The target is a bacterial VOC domain-containing protein.

Target sequence: MSETTKPNPVTPYLSVRNGIEAISFYEQAFGAEEAERYEFEGKLGHAALRINGGVIFMADEFPEHEAMTGNVAPPTLGDRTTFTISLQVDDADAWHQRAVEAGCTSIRDVTEEFFGRHGKVRDPYGHVWSLVTMKAKA

Starting nanobody, numbered sequentially along the chain: DVQLQESGGGLVQAGGSLRLSCAASGSDLDFFVRGWWRQAPGKEREFVARILYNIGTSLADSVKGRFTISIDSAENTLALQMNRLKPEDTAVYYCFAFRGRDYWGQGTQVTVSS

Backbone model:
């Protein structure tokens, strides 16, 4: 039984191209578990993915609706984004390697920082993720 | 639990108008998708119109320009305004909602006479 019956106050809603394929990619790359999926006309209208205890939403971009929604996928912005998702994980090295093996491009290999281990990837849909294992506090 | 109830169906002459409504009762669900499907005798259920939370409105080609879908958020009521009705619009019209799973209404009959 899920203990996350309430929505998070802040939930990223990612816009992508080829969102149906993207669900499978995030399952492979980040161990995502599909919680919701609504498709129509060969596109992804809405999905909720559970990743490491958190949740993201995702949908295809619909250019015909952009003026009303403000939603665009990274390829429409020339493969640029305005944010990074910071994903707290138990083993940043393992998660970074898994992401790269699934098709992410490494922006930053995992290194030791003052706060812990940190690596950074760009996924095939253009979104950017930091993978962070924080140092334990005494 | 969520229950959907359609109203506003009936008999109308071709060229006329009807407005269907769908009330949702149950918990405080915010649906990610709301819409209308229809089923004519001997045919499969087909898409008519929908609103997706983060995307907007889509209508079937056969009803574009004639039908309008809307939500009255104060009443939590989904509506379908059907104008310039044709005999081929005759069907049972079903209210639809999605939040984690599909929810369907019981249907309301629309009959368009020539």
């Amino acid at each position: 039984m899920s203990e996350t019956t309430k929505p998070n106050p802040v939930t990223p809603y990612l816009s992508v191209r080829n969102g149906i394929e993207a669900i499978s990619f995030y399952e492979q790359a980040f161990g995502a578990e599909e919680a919701e999926r609504y498709e129509f006309e060969g596109k992804l209208g809405h999905a909720a993915l559970r990743i490491n205890g958190g949740v993201i939403f995702m949908a295809d971009e619909f250019p015909e609706h952009e003026a009303m929604t403000g939603n665009v996928a990274p390829p429409t912005l020339g493969d640029r984004t305005t944010f990074t998702i910071s994903l707290q994980v138990d083993d940043a090295d393992a998660w970074h390697q898994r992401a790269v093996e699934a098709g992410c491009t490494s922006i930053r290999d995992v290194t030791e920082e003052f706060f812990g281990r940190h690596g950074k990837v760009r996924d095939p849909y253009g979104h950017v993720w930091s993978l962070v294992t924080m140092k334990a506090k005494a | 639990d969520v229950q959907l109830q359609e109203s506003g169906g009936g008999l109308v002459q071709a060229g006329g108008s009807l407005r269907l409504s769908c009330a949702a009762s149950g918990s405080d669900l915010d649906f990610f998708v709301r819409g209308w499907w229809r089923q004519a005798p001997g045919k499969e259920r087909e898409f008519v119109a929908r609103i997706l939370y983060n995307i907007g409105t889509s209508l079937a080609d056969s009803v574009k320009g004639r039908f309008t879908i809307s939500i009255d958020s104060a009443e939590n009521t989904l509506a379908l305004q059907m104008n310039r009705l044709k005999p081929e619009d005759t069907a049972v019209y079903y209210c639809f909602a999605f939040r984690g799973r599909d929810y369907w209404g019981q249907g309301t009959q629309v009959t368009v006479s020539s």

All structures and outcomes here are computed predictions, so real binding may differ.

## Round 1: R50H and S58Q

Two mutations in the binder's CDR2, R50H and S58Q, are together predicted to boost binding. His50 gives up arginine's salt bridge to target Glu41, but keeps the hydrogen bond to Tyr38 and lies against both Tyr38 and Phe40. Where Ser58 made no lasting contact, the longer Gln58 reaches target Phe40, Phe62 and His65.

The binder's framework joins in too, with Trp37 meeting target Tyr38 and Phe40, and Phe47 meeting Phe40, although binder Leu52 leaves Phe40. Broader coverage of this aromatic patch may explain the gain. Both mutations carry forward.

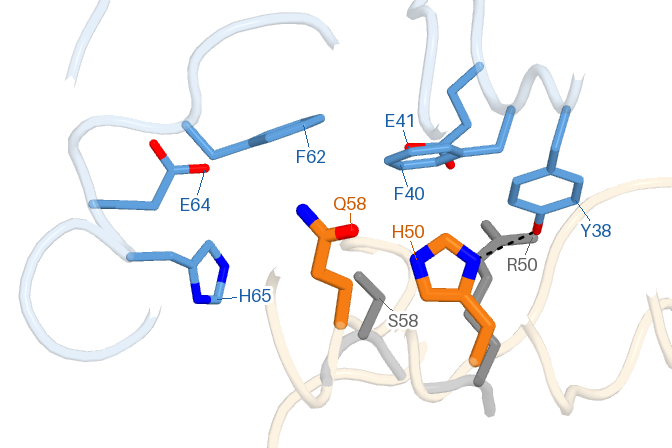
R50H and S58Q, with old side chains in gray, new ones in orange, and target residues including Tyr38, Phe40 and His65 in blue. Dashes in these pictures mark polar contacts in a single prediction; the text goes by what most predictions agree on, which may be fewer bonds.

## Round 2: H50R and Q58A

Combining H50R with Q58A gives a far poorer predicted binder. No reliable bound arrangement emerges, so there are no new contacts to read. Alanine is probably too short to replace glutamine against target Phe40, Phe62 and His65, but the returning arginine could also contribute.

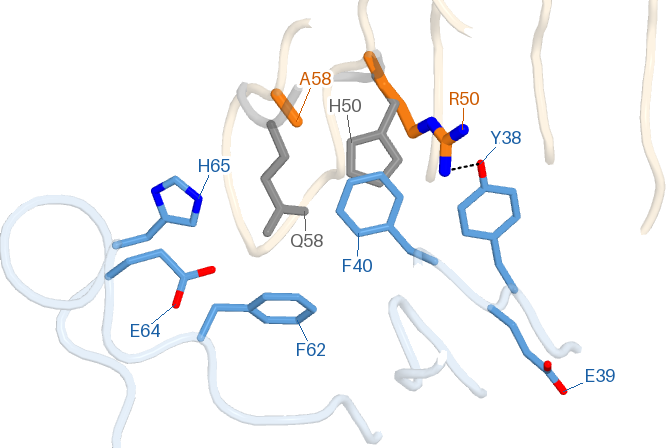
H50R and Q58A, shown with target Tyr38, Phe40, Phe62 and His65.

## Round 3: H50V and Y53D

The CDR2 pair H50V and Y53D badly underperforms in silico, and the binder cannot be placed with confidence. Valine cannot make histidine's hydrogen bond to target Tyr38, while aspartate puts a small, charged group where a ring rested against target Tyr13. Either loss could be responsible.

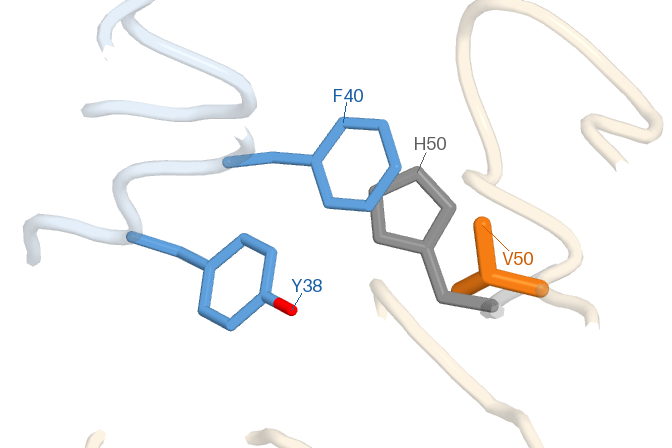
H50V beside target Tyr38 and Phe40.

## Round 4: V33W and L52Q

V33W in CDR1 and L52Q in CDR2 are predicted to diminish binding sharply. Both original residues touch target Tyr38, and Leu52 also meets Gly45. Tryptophan may crowd this spot and glutamine may be too polar for it, though there is no dependable model of the complex to check. The round 1 design remains the best so far.

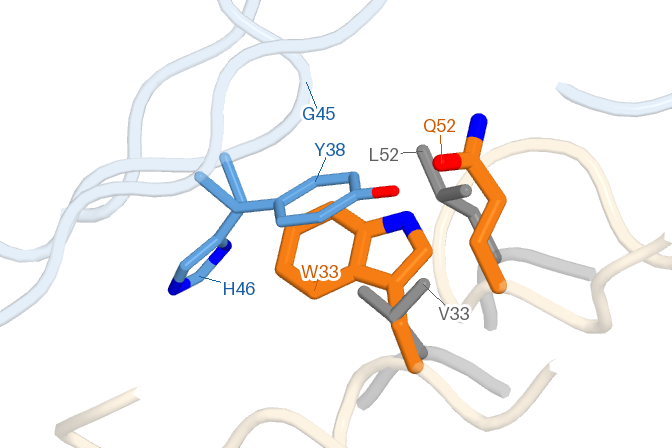
V33W and L52Q with target Tyr38, Gly45 and His46.

## Round 5: I55T

On its own, I55T in CDR2 is predicted to be harmless. Isoleucine sits against target Phe62, His65 and Thr69, and the smaller, more polar threonine loses only His65. The position seems to tolerate some polarity, but without a gain the mutation is not kept.

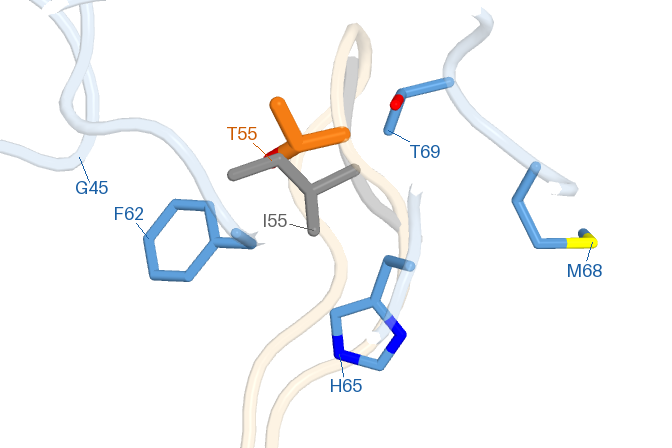
I55T near target Phe62, His65 and Thr69.

## Round 6: H50R and T57P

Pairing H50R with T57P in CDR2 leaves predicted binding about the same. Arg50 retains the hydrogen bond to target Tyr38 and recovers its salt bridge to Glu41, while Pro57 loses threonine's faint touch on His65. Elsewhere, binder Arg99 forms a salt bridge with target Glu36 and binder Leu52 regains Phe40, but framework Trp37 and Phe47 lose their aromatic contacts.

These gains and losses may cancel, and the pair is set aside. Arginine's acceptability here hints that losing Gln58 mattered in round 2.

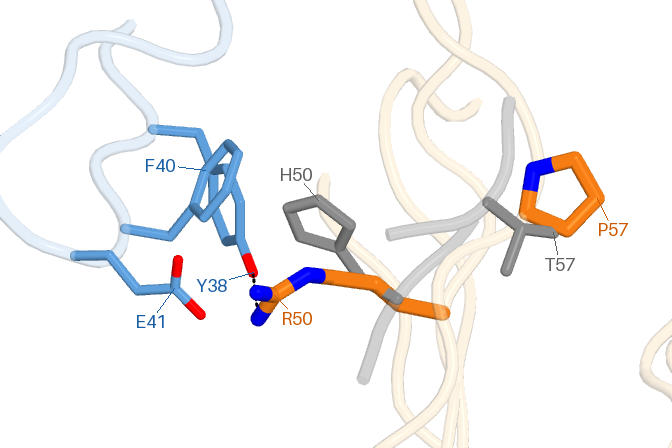
H50R and T57P with target Tyr38, Phe40 and Glu41.

## Round 7: I55V and T57P

With I55V and T57P, the nanobody outperforms the best design so far in silico. The contacts do not explain why. Val55 meets target Phe62, His65 and Thr69 as isoleucine did, Pro57 only grazes His65 as threonine did, and binder Gln58 slips away from Phe40. Proline might steady the backbone, but neither mutation can take the credit alone. Both are kept.

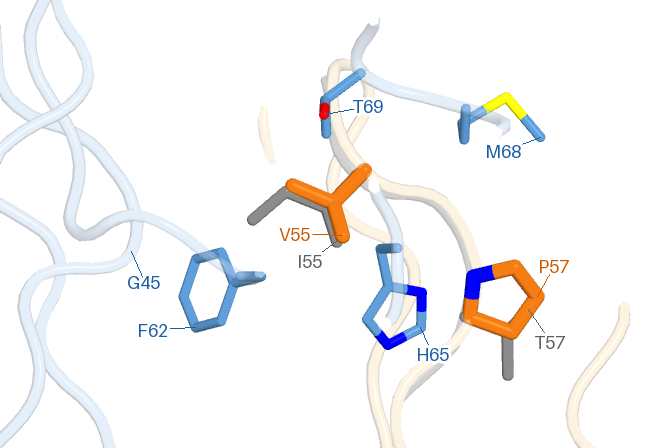
I55V and T57P alongside target Phe62, His65 and Thr69.

## Round 8: G100L

G100L in CDR3 makes little difference to predicted binding. Glycine hydrogen bonds to target Glu36 through its backbone, and leucine does the same without adding a contact. A backbone interaction need not depend on the side chain, which may explain the tie. Gly100 stays.

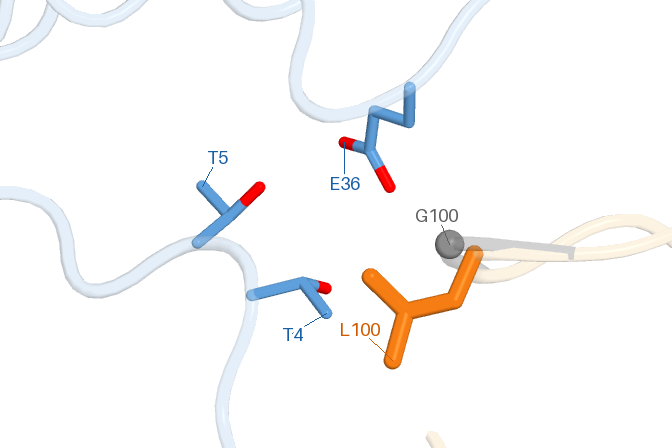
G100L with target Thr4, Thr5 and Glu36.

## Round 9: F98M

The single CDR3 mutation F98M yields a better predicted binder. Phenylalanine lay along the target strand at Glu36, Arg37 and Tyr38, and methionine trades Arg37 for His46. Binder Trp37 also gains a hydrogen bond to target Tyr38. A flexible hydrophobic chain may fit this surface better than a rigid ring, letting its neighbors settle. This becomes the best design so far.

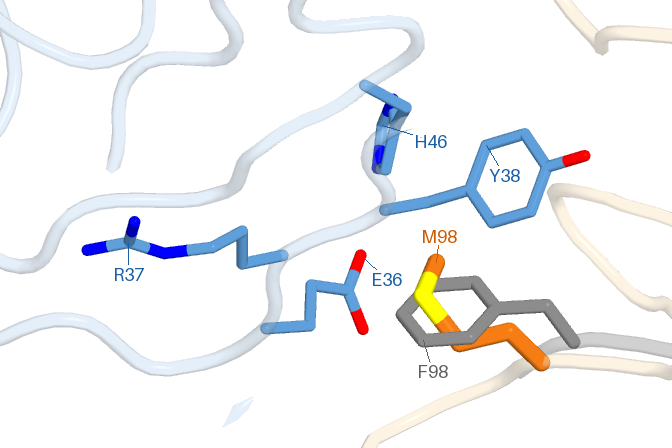
F98M among target Glu36, Arg37, Tyr38 and His46.

## Round 10: L52F and F96V

L52F in CDR2 and F96V in CDR3 are predicted to be very harmful together. Phe52 keeps target Gly45 but exchanges Tyr38 for Phe40, and the short Val96 loses phenylalanine's contact with Tyr38. The binder shifts, and its Trp37 leaves both target rings. New backbone hydrogen bonds, from binder Asn54 to target Asn71 and binder Pro57 to target His65, apparently cannot make up for the losses around Tyr38.

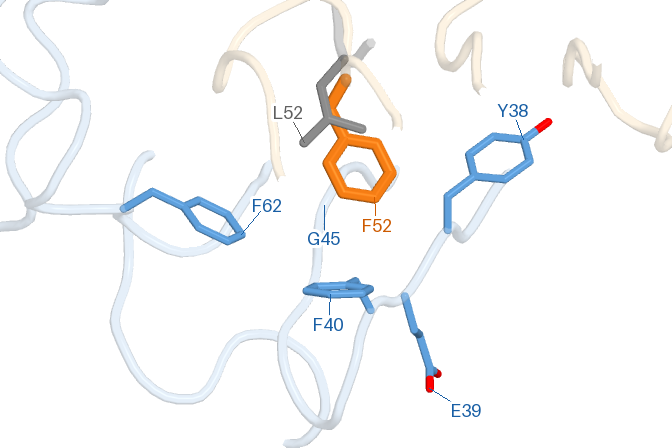
L52F near target Tyr38, Phe40 and Gly45.

## Round 11: D28L and H50N

Predicted binding drops steeply with D28L in CDR1 and H50N in CDR2. Position 28 has no stable target contact before or after, so suspicion falls on Asn50. It still hydrogen bonds to target Tyr38 but lacks histidine's packing against Tyr38 and Phe40. Binder Trp37 also loses its hydrogen bond and its Phe40 contact, while binder Leu52 and Gln58 gain some packing. A hydrogen bond alone seems insufficient at position 50.

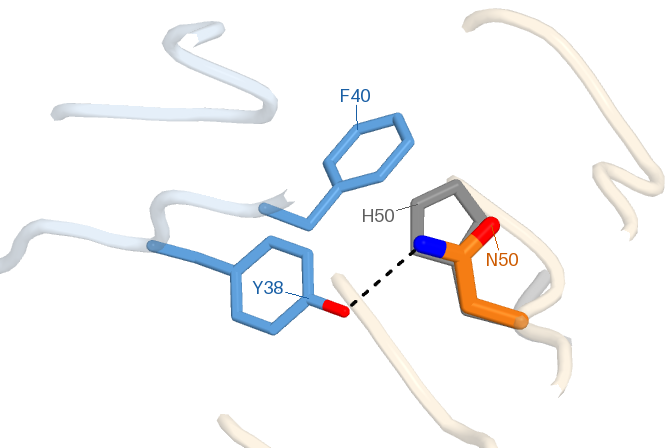
H50N next to target Tyr38 and Phe40.

## Round 12: G100L

Tried again, now alongside Met98, G100L is neutral in silico. The backbone hydrogen bond to target Glu36 persists, and binder Met98 loses touch with Tyr38 at no evident cost. Leucine is again left out.

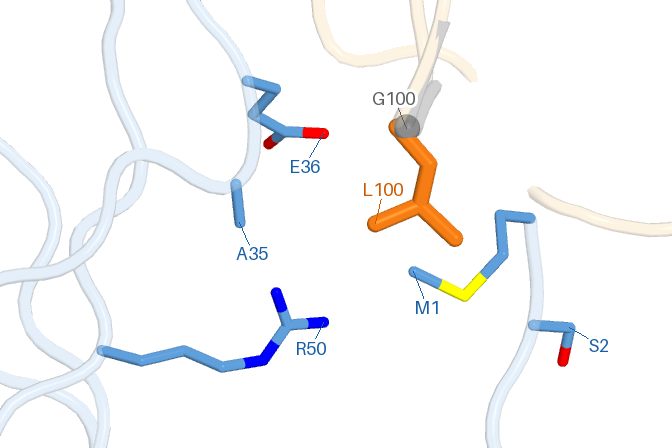
G100L with target residues including Ala35 and Glu36.

## Round 13: L52D and Y53W

The CDR2 mutations L52D and Y53W make a poorer predicted binder. Asp52 loses target Tyr38 and only brushes Gly45, while Trp53 meets Phe57 instead of Tyr13. The hydrogen bonds from binder Trp37 to target Tyr38 and binder Gln58 to target His65 disappear, as does Met98's contact with Tyr38. A charge is probably a poor substitute for leucine's hydrophobic surface, though the larger ring at 53 may share the blame.

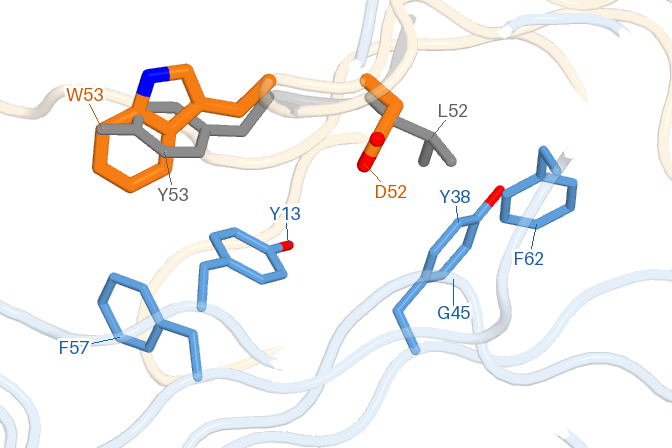
L52D and Y53W with target Tyr13, Tyr38, Gly45 and Phe57.

## Round 14: H50R and M98F

Restoring two starting residues through H50R and M98F is predicted to diminish binding greatly. Arg50 keeps the hydrogen bond to target Tyr38 and the contact with Phe40, but no longer lies against Tyr38 and this time forms no salt bridge. Phe98 swaps target His46 for Arg37. Binder Trp37 loses its contacts, though Leu52 and Gln58 pick up target Phe40. Unlike in round 6, no new charge pairs offset the losses, which may add to the cost of giving up methionine.

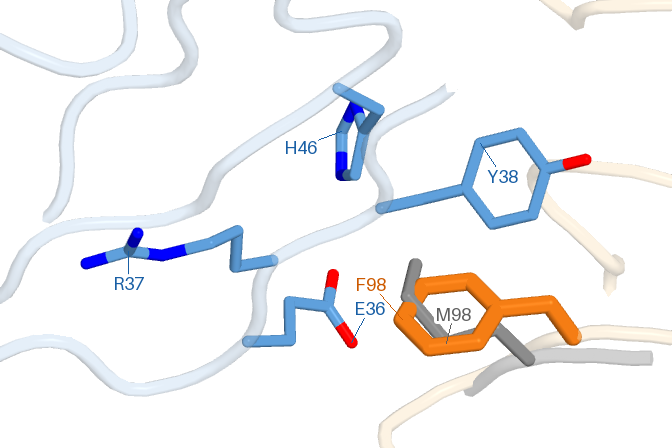
M98F beside target Glu36, Arg37, Tyr38 and His46.

## Round 15: L52E and N54S

A design carrying L52E and N54S in CDR2 underperforms by a wide margin in silico. Glu52 leaves target Tyr38 and Gly45 to hydrogen bond with Tyr13, which Ser54 touches just as asparagine did. The same supporting contacts from binder Trp37, Gln58 and Met98 vanish as in round 13. That repetition points to the acid at 52, although it is never tested alone.

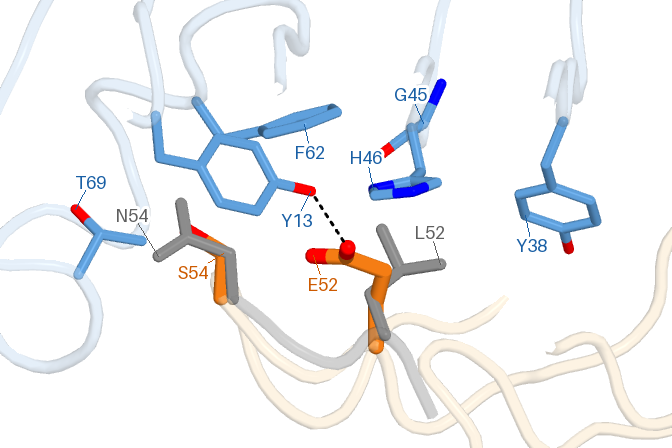
L52E and N54S with target residues including Tyr13, Tyr38 and Gly45.

## The final design

The best design overall comes from round 9. It carries R50H, I55V, T57P, S58Q and F98M, and is a far better predicted binder than the start, with a confidently modelled interface.

Final sequence: DVQLQESGGGLVQAGGSLRLSCAASGSDLDFFVRGWWRQAPGKEREFVAHILYNVGPQLADSVKGRFTISIDSAENTLALQMNRLKPEDTAVYYCFAMRGRDYWGQGTQVTVSS

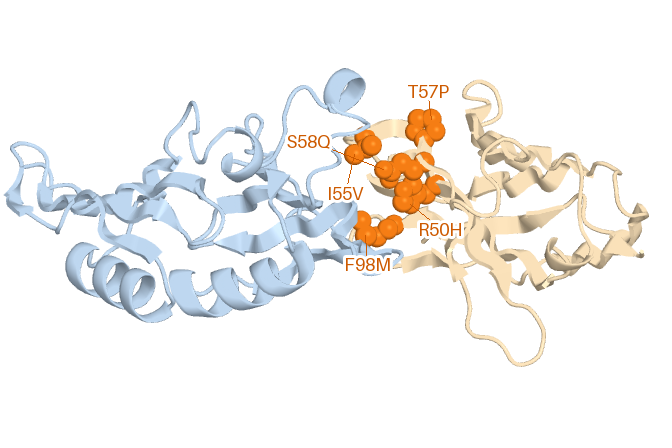
The final complex, with the target in pale blue, the binder in pale orange and the mutated side chains as orange spheres.

## What this target wants

The predictions favor surrounding target Tyr38 with aromatic and hydrophobic side chains: binder Val33, Trp37, His50, Leu52, Phe96 and Met98. His50 and Trp37 also hydrogen bond to it and, with Phe47, cover target Phe40. Position 50 appears to need both packing and hydrogen bonding, and position 98 favors flexible methionine over phenylalanine.

Near target Phe62 and His65, the favored combination is a compact Val55, Pro57 and a long, polar Gln58. Binder Tyr53 and Asn54 cover target Tyr13, and binder Phe32 meets Glu36, His46 and Phe57. Position 100 contributes through its backbone and gains nothing from leucine.

The warnings are less certain because they come from paired mutations. The predictions disfavor valine or asparagine at 50, and tolerate arginine there only in some settings. They also argue against replacing Leu52 with a polar, acidic or bulky residue, and against shrinking Gln58 or Phe96.